Substitutions in an antibody Fv directed at a bacterial thioredoxin-like protein

The target was a bacterial thioredoxin-like fold domain-containing protein: MSKVKVEFINTCSCCEEYGRIIRSVASGHGDKVEVKIYIAGKDFDYLKKYGPVTRGTMIINGEKRLDTLSREIIEKAVTDALARSGD

The starting binder was an antibody Fv: VH: EVQLQQSGAELVRPGSSVKISCKGSGYTFTDYQMNWVKQRPGQGLEWIGQIAPKYDFANYNGKFKGKATLTADKSSSTAYMQLSSLTSEDSAVYFCASTKNSEDGAIEFWGQGTSVTVSS VL: DIVLTQSPASLTVSLGQRATISCRASESVEDYSDTGLHWYQQKPGQPPKLLIYRASTLQSGIPARFSGSGSRTDFTLTINPVEADDVATYYCQQQVFLRYTFGGGTKLEIK

Computed backbone of the complex, before any changes:
């Protein structure tokens, strides 16, 4: 079983709520989902992989990017990714 | 010991440009962000922006976009700030300042300051 | 932008007394569980010097008579007891993601 890796690049305090939702959703799946949050201004390592971003950006397994977020969008993105890793 | 050594005082005319340097020593230059801070005589501190030399990424206070340009030369461990279209409002002391470890965001190391005087 | 409001703008205290400086943020300066609020001392003709970081952590080499407290939007720098060497201007500073903001400063004088 491979883990789903969720990364979130938090660019402003306005997006912090989505970081909390991502952590909450991930915790409901135990150790099947791991989360890394980049706090822009403190952690610049995301620039190497993903380049600059202008808004809070969720990244699934290093490939799928989502920058229009809601609880529903986050939940679906995580469950869709888990369904793929279960094959 | 960490040292940030800035270039000398500048006396310049309105409408011109000036470029200030800040050489870091005693630490790994690319591991930290270099900040620039403005202080007008008798006034408080104002953040201009920062550069992350490792990624060649500069981030600005919106007030200084178009006024300040931040660059860095990793091989010489030197950061630069260019100020353009100078007016009397740009007369100030300018500090370069390095963050304390990326995790804290605190500004621990400061240069001695560079005085820029814009006069006609 | 987060506005930092320091009060008072200046204060005068006697040697050996307690000085208290307030910093209020227009919105929380916490990101997740980290507090991005720092305190600096500046004497005339000198660069600022870091005193306290993350609201309450004393910087190496700073005397224990300096302390910081507070959370979210309300922060306090305390100097107790005040000594002659403490005559300076004190600034709070926040880091919120890609932005840094300074307070307006508080000038401390000794009576």
């Amino acid at each position: 079983m491979s883990k789903v890796k969720v990364e979130f690049i938090n660019t402003c305090s306005c997006c912090e709520e989505y970081g909390r939702i991502i952590r909450s959703v991930a915790s409901g799946h135990g150790d099947k989902v791991e989360v890394k949050i980049y706090i822009a201004g403190k952690d610049f390592d995301y620039l190497k992989k993903y380049g600059p971003v202008t808004r809070g950006t969720m990244i699934i397994n290093g490939e799928k990017r989502l920058d229009t977020l809601s609880r529903e969008i986050i939940e679906k993105a995580v469950t869709d990714a888990l369904a793929r890793s279960g094959d | 010991e960490v040292q940030l050594q800035q270039s000398g005082a500048e006396l310049v005319r309105p409408g011109s440009s000036v470029k200030i340097s800040c050489k870091g020593s005693g630490y790994t230059f690319t591991d930290y962000q270099m900040n620039w801070v403005k202080q007008r005589p008798g006034q408080g501190l104002e953040w201009i922006g920062q550069i992350a030399p490792k990624y060649d990424f500069a981030n600005y206070n919106g007030k200084f976009k178009g006024k300040a340009t931040l660059t860095a030369d990793k091989s010489s461990s030197t950061a630069y700030m260019q100020l353009s279209s100078l007016t009397s409002e740009d007369s100030a002391v300018y500090f370069c300042a390095s963050t304390k470890n990326s995790e804290d965001g605190a500004i621990e190391f400061w240069g001695q300051g560079t005085s820029v005087t814009v006069s006609s | 932008d987060i506005v930092l409001t320091q009060s008072p703008a200046s204060l005068t205290v006697s040697l050996g007394q307690r000085a208290t400086i307030s910093c209020r943020a227009s919105e929380s300066v916490e990101d997740y569980s980290d507090t991005g609020l720092h305190w600096y001392q500046q004497k005339p003709g000198q660069p600022p010097k870091l005193l306290i970081y993350r609201a309450s952590t004393l910087q190496s080499g700073i005397p224990a008579r300096f302390s910081g407290s507070g959370s979210r939007t309300d922060f306090t720098l305390t100097i107790n007891p005040v000594e002659a060497d403490d005559v300076a201007t004190y600034y709070c500073q926040q880091q919120v993601f890609l932005r840094y903001t300074f307070g307006g400063g508080t000038k401390l004088e000794i009576k």

Binder residues carry the prefix H: (heavy chain) or L: (light chain), target residues have none, and numbering is sequential along each chain. All complexes were modelled, so both structures and binding outcomes are predictions rather than measurements.

At the outset, the light chain covered the target's strand residues N10, I37 and I39, the adjoining loops T11–S13 and A40–K42, and a helix bearing E16, G19 and R23. The heavy chain met a helical patch comprising F44, D45, L47 and K48. Each step modified the working design, meaning the best design found up to that point.

1. L:D31L/L:L98I replaced an aspartate that touched I39 and formed a salt bridge with K42, and a leucine lying against A40, G41 and F44. Predicted binding was essentially unchanged, and the pair was not kept. L:L31 contacted E16 and I39, while L:I98 retained only A40. New packing may have offset the losses, or the lost contacts may have contributed little.

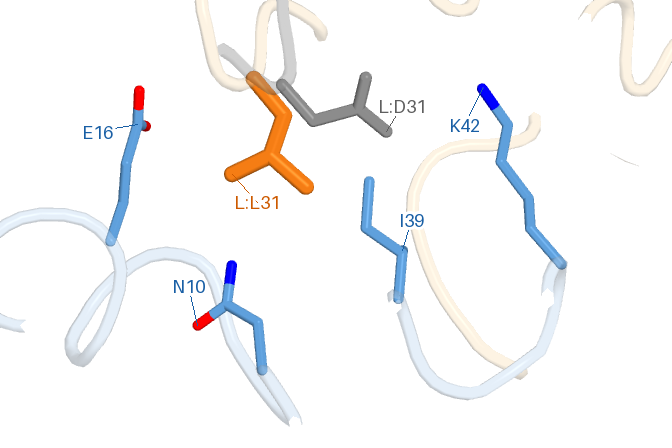
L:D31L beside N10, E16, I39 and K42, with the old side chain gray, the new one orange and target residues blue. Throughout, dashed lines are the polar contacts of just the one model drawn; the description keeps to bonds found in a majority of the models.

2. In L:S33V/L:F97Y, the serine had lacked a stable contact, whereas the CDR-L3 phenylalanine had rested on N10, T11, C12, S13 and I39. The modelled interaction got stronger, and this became the working design. L:V33 reached I39, and L:Y97 kept the ring's contacts, extended them to E16 and A40, and hydrogen-bonded to N10 and E16. The added hydroxyl and nonpolar packing together probably outweighed the loss of the L:D34 salt bridge to K42 and a backbone hydrogen bond from L:Y32 to E16.

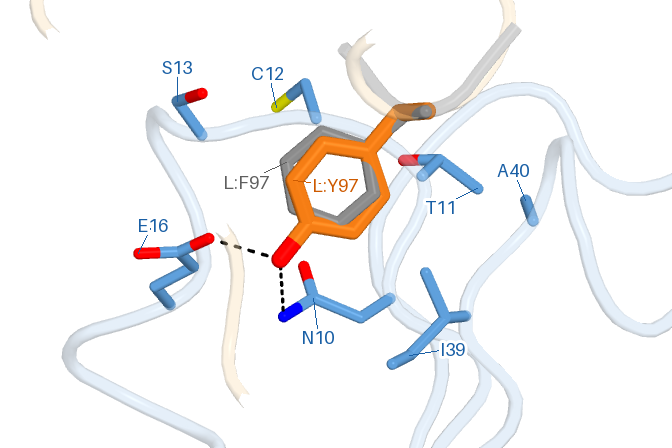
L:F97Y among N10, T11, C12, S13, E16, I39 and A40.

3. H:F57L/L:Q95W altered a ring then touching F44, L47 and P52, and a glutamine resting against K42. Predicted binding was greatly reduced, and both substitutions were discarded. No reliable binding arrangement emerged. Leucine may have covered the hydrophobic patch poorly, or tryptophan may have crowded K42.

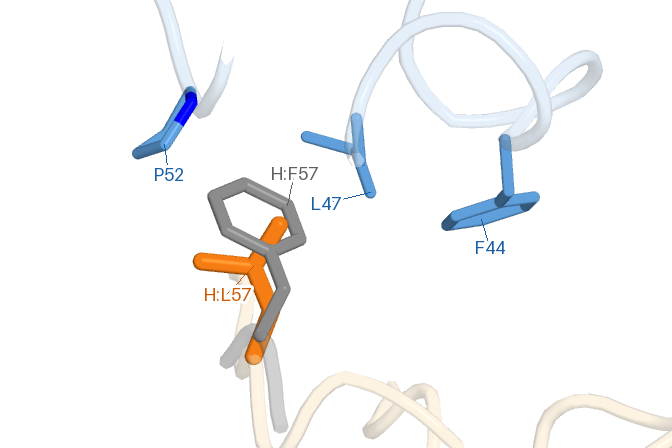
H:F57L with F44, L47 and P52.

4. H:T99L/H:E103D concerned CDR-H3, where the threonine made no consistent contact and the glutamate only grazed K42. The modelled interaction stayed about the same, so the working design stood. Leucine likewise found no partner and aspartate remained marginal, suggesting that both positions were peripheral.

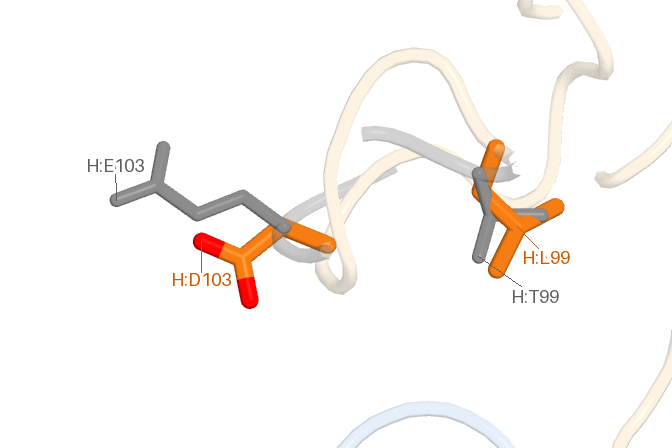
H:T99L/H:E103D, with no target residue near enough to draw.

5. L:Y32M/L:D34L removed a tyrosine that lay against N10, E16, I37 and I39 and hydrogen-bonded to N10 and the E16 backbone, along with an aspartate now just brushing K42. The pair was expected to hurt binding severely and was dropped. L:M32 held only E16 and I37, L:L34 scarcely met K42, and L:Y97 and L:L98 lost A40 and F44, respectively. Methionine's lack of a ring and hydroxyl offered a plausible explanation, although the charge near K42 was also gone.

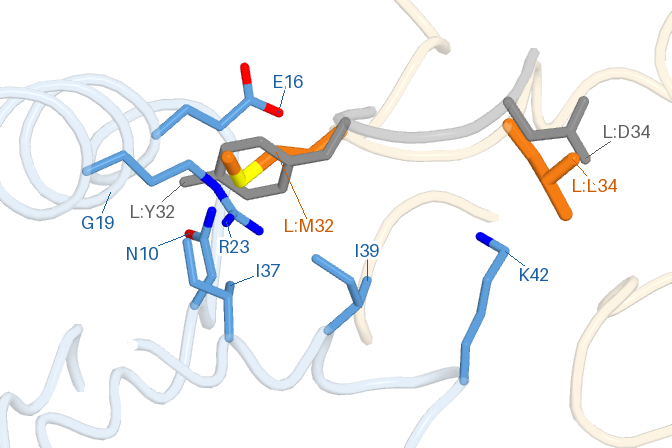
L:Y32M/L:D34L near N10, E16, I37, I39 and K42.

6. H:Q50W/L:Y97L exchanged a glutamine at the edge of F44 and the tyrosine that covered N10–S13 and bonded to N10 and E16. Predicted binding fell sharply, and neither was retained. The complex could not be modelled with confidence. Leucine could not supply the tyrosine's hydrogen bonds, though the bulky tryptophan may also have interfered.

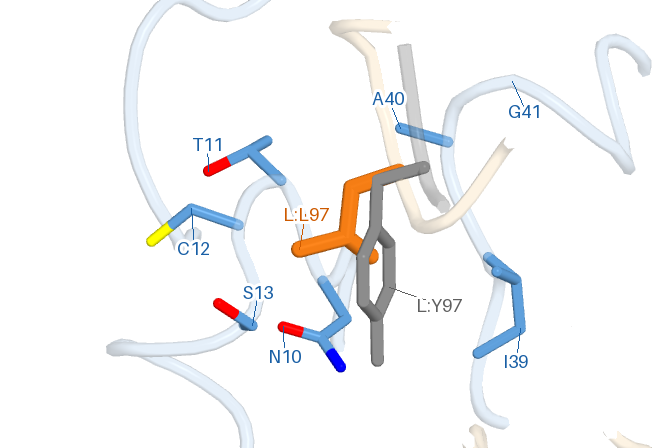
L:Y97L beside N10–S13, I39, A40 and G41.

7. Before H:Y55S/L:D31R, the tyrosine had contacted F44, L47 and K48 and hydrogen-bonded to D45, while the aspartate had touched I39 and paired with K42. The modelled interaction became far weaker, and the variant was set aside. Its placement was too uncertain to assign contacts. Since step 1 had tolerated losing the aspartate, the likelier causes were removal of the ring or repulsion between arginine and K42.

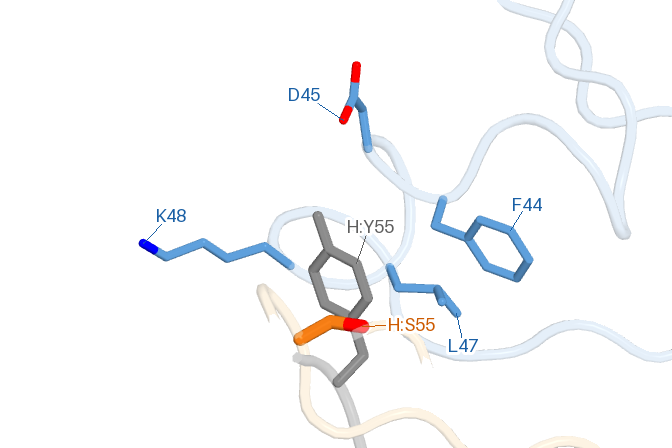
H:Y55S with F44, D45, L47 and K48.

8. H:S102N/L:Q95D changed two neighbours of K42, the serine touching it faintly and the glutamine lying against it. Predicted binding was reduced, leaving the working design in place. Yet H:N102 hydrogen-bonded to the backbones of K42, F44 and D45, L:D95 formed a salt bridge with K42, and L:E27 bonded to S13. L:Y97 lost A40 and L:L98 lost F44, but the contacts did not readily explain the result. Stripping water from the new polar groups may have cost more than their bonds returned.

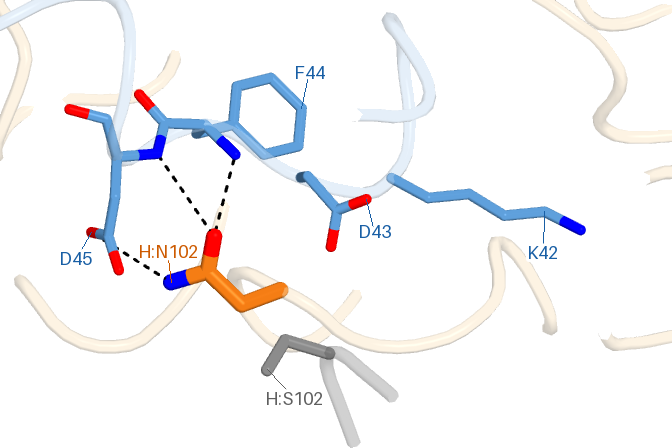
H:S102N near K42, D43, F44 and D45, with the old binder superimposed on the new pose.

9. H:F57N/L:V33Y replaced the phenylalanine over F44, L47 and P52 and the valine on I39. A large loss of binding was predicted, and the pair was rejected. The Fv adopted a different pose, with H:N57 bonding to the backbones of G28 and H29. L:Y33 hydrogen-bonded to N10 and contacted E16, G19, R20, I37 and I39. Losing a hydrophobic contact, accommodating a larger side chain, or both may have displaced the binder.

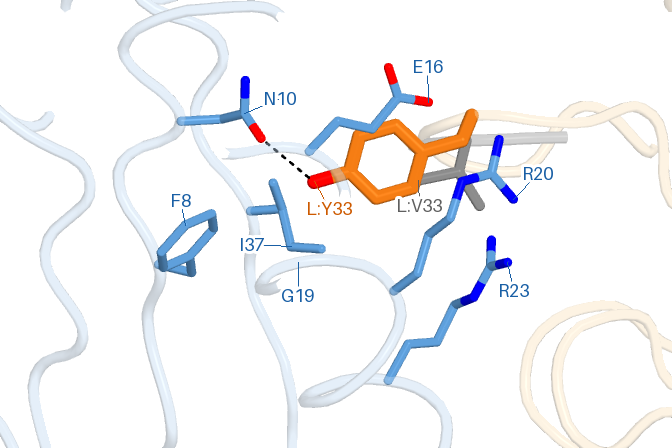
L:V33Y near N10, E16, G19, R20 and I37, with the old binder superimposed on the new pose.

10. L:E30H/L:Y97M involved a glutamate that barely reached E16 and, again, the tyrosine bonded to N10 and E16. The modelled interaction got much weaker, and neither substitution was adopted. No dependable pose was found. Together with step 6, this suggested that an aliphatic side chain could not stand in for L:Y97, although neither step isolated it.

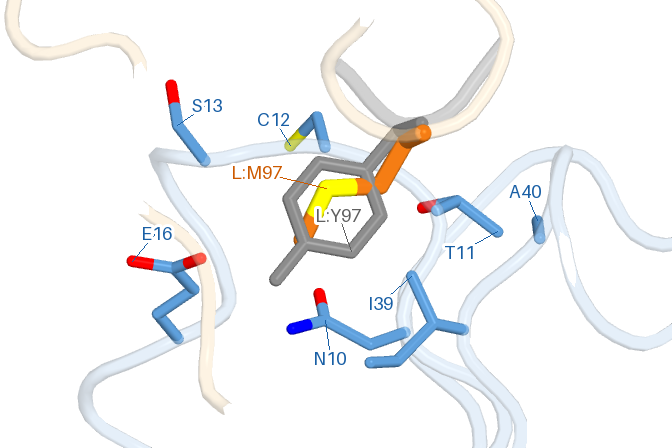
L:Y97M among N10–S13, E16, I39 and A40.

11. H:G105T/L:L98G gave a side chain to a glycine without lasting contacts and removed the one touching A40, G41 and F44. Predicted binding was improved, and both were carried forward. H:T105 settled against K42 and the L:D34 salt bridge returned, while L:G98 only skimmed A40 and G41. H:F57 lost F44 and L:Y97 lost A40. Closer engagement of K42 may have more than compensated, whether through the threonine or the room freed by glycine.

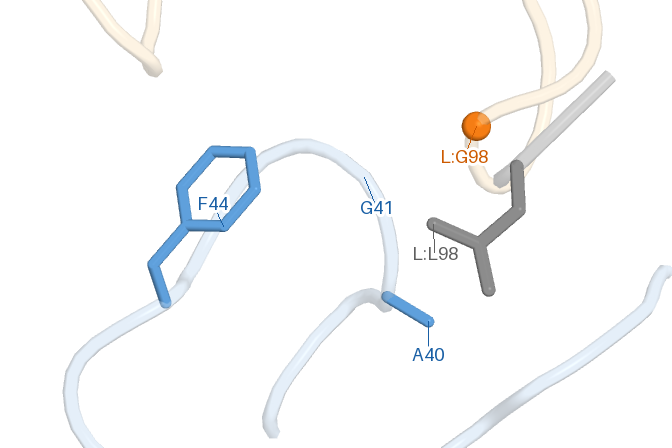
L:L98G beside A40, G41 and F44.

12. L:D34N/L:Y97L neutralised the aspartate paired with K42 and removed the ring spanning N10–S13, E16 and I39. This combination was expected to hurt binding greatly and was not kept. The Fv could not be placed reliably. As in steps 6 and 10, loss of the tyrosine was a likely cause, here possibly compounded by loss of the salt bridge.

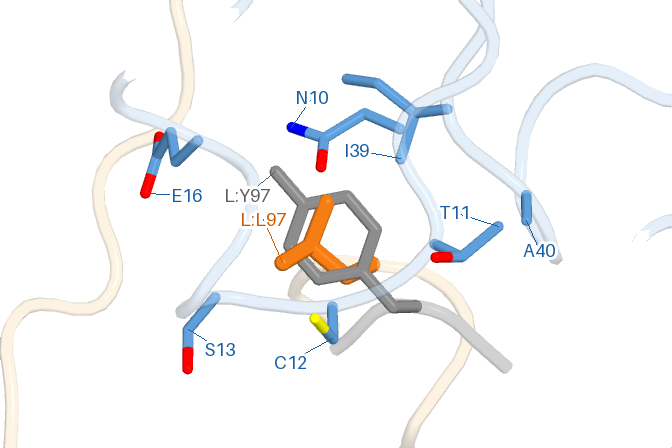
L:Y97L with N10–S13, E16, I39 and A40.

13. H:T105Q/L:Y32K substituted the threonine on K42 and the tyrosine against N10, E16, I37 and I39. Predicted binding dropped steeply, so the working design was retained. H:Q105 made only glancing contact with G41, K42 and F44, and L:K32 lay close to R23. Repulsion between these positive charges probably added to the cost of the lost packing.

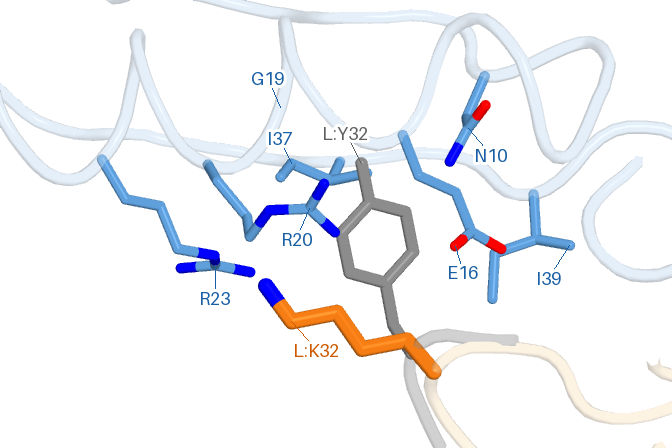
L:Y32K near N10, E16, R20, R23, I37 and I39.

14. H:A52V/L:S28T slightly enlarged an alanine contacting F44 and a serine grazing S13. The modelled interaction strengthened, and both entered the working design. Their contacts were the same as before and so gave no explanation. Valine may have fitted more snugly against F44, but its effect could not be separated from the threonine's.

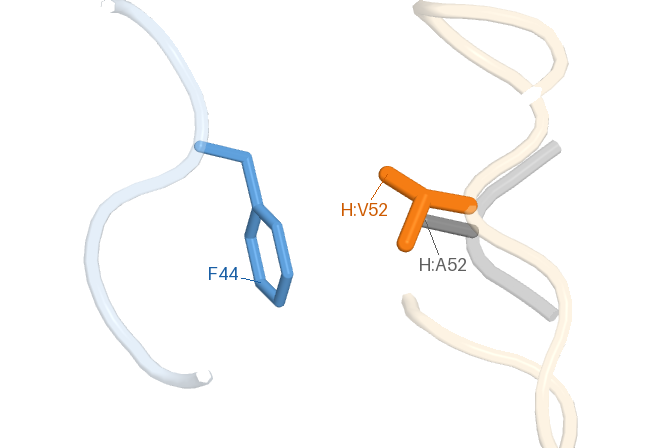
H:A52V beside F44.

15. L:D34N/L:Q95N changed the aspartate bridging to K42 and a glutamine by then only brushing G41 and K42. Predicted binding was reduced, and the pair was discarded. L:N34 made a hydrogen bond to K42, L:N95 had no stable contact, and L:V33 lost I39. A neutral amide was probably a poorer partner for the lysine. The milder decline than in step 12 also pointed to L:Y97L as the larger liability there.

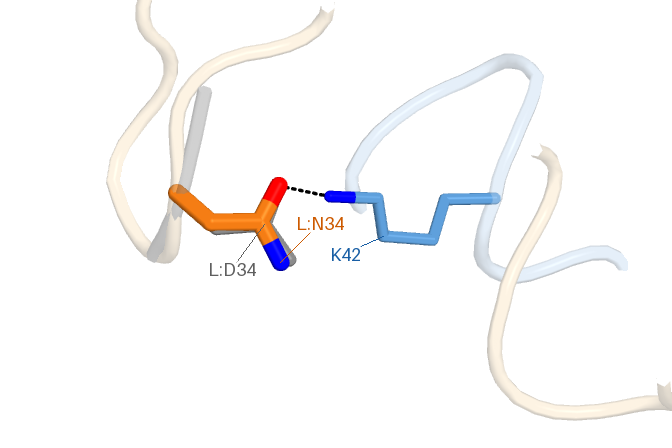
L:D34N beside K42.

16. H:F57Y/H:S102T modified the ring on L47 and P52 and a serine that now lacked a regular partner. Predicted binding was about unchanged, and neither was carried forward. H:Y57 kept the same contacts and H:T102 gained none. Alongside steps 3 and 9, this was consistent with a preference for an aromatic ring at H:57, with no evident benefit from a hydroxyl.

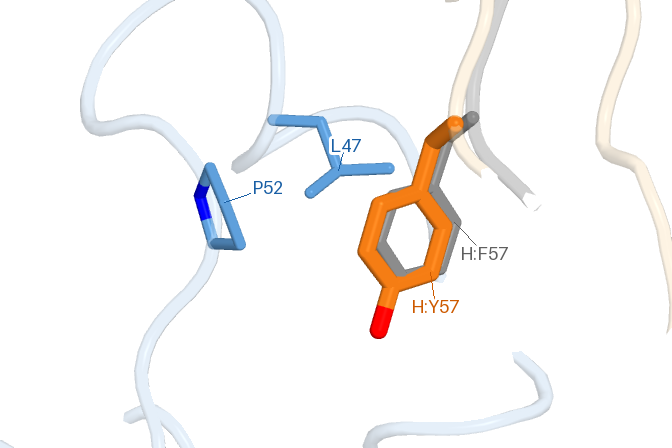
H:F57Y with L47 and P52.

The best design overall came from step 14 and carried H:A52V/H:G105T/L:S28T/L:S33V/L:F97Y/L:L98G: VH: EVQLQQSGAELVRPGSSVKISCKGSGYTFTDYQMNWVKQRPGQGLEWIGQIVPKYDFANYNGKFKGKATLTADKSSSTAYMQLSSLTSEDSAVYFCASTKNSEDTAIEFWGQGTSVTVSS VL: DIVLTQSPASLTVSLGQRATISCRASETVEDYVDTGLHWYQQKPGQPPKLLIYRASTLQSGIPARFSGSGSRTDFTLTINPVEADDVATYYCQQQVYGRYTFGGGTKLEIK

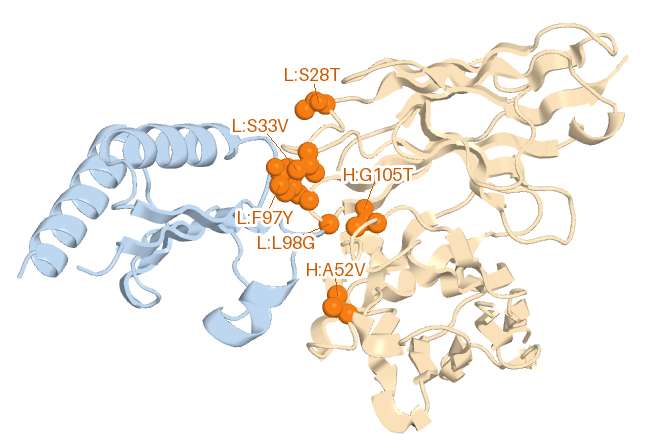
The final complex, with the target pale blue, the binder pale orange and side chains that differ from the start as orange spheres.

Its predicted binding was far better than that of the starting Fv, although the modelled interface was only moderately confident. Because substitutions came in pairs, preferences at single positions remained inferences.

The predictions favored an interface carried by aromatic residues: tyrosines at L:32 and L:97 to pack around I39 and hydrogen-bond to N10 and E16, tyrosine at H:55 against F44, D45, L47 and K48, and phenylalanine or tyrosine at H:57 over L47 and P52. They also favored compact side chains around these rings, with valine at L:33 and H:52 and glycine at L:98 combined with threonine at H:105. K42 appeared best served by that threonine and an aspartate at L:34, with glutamine retained at L:95, whereas the acid at L:31 seemed dispensable. The changes to avoid were replacing the rings with nonaromatic residues, placing positive charge near R23 or K42, and possibly adding bulky rings at H:50, L:33 or L:95. Extra polar bonds alone did not ensure stronger predicted binding.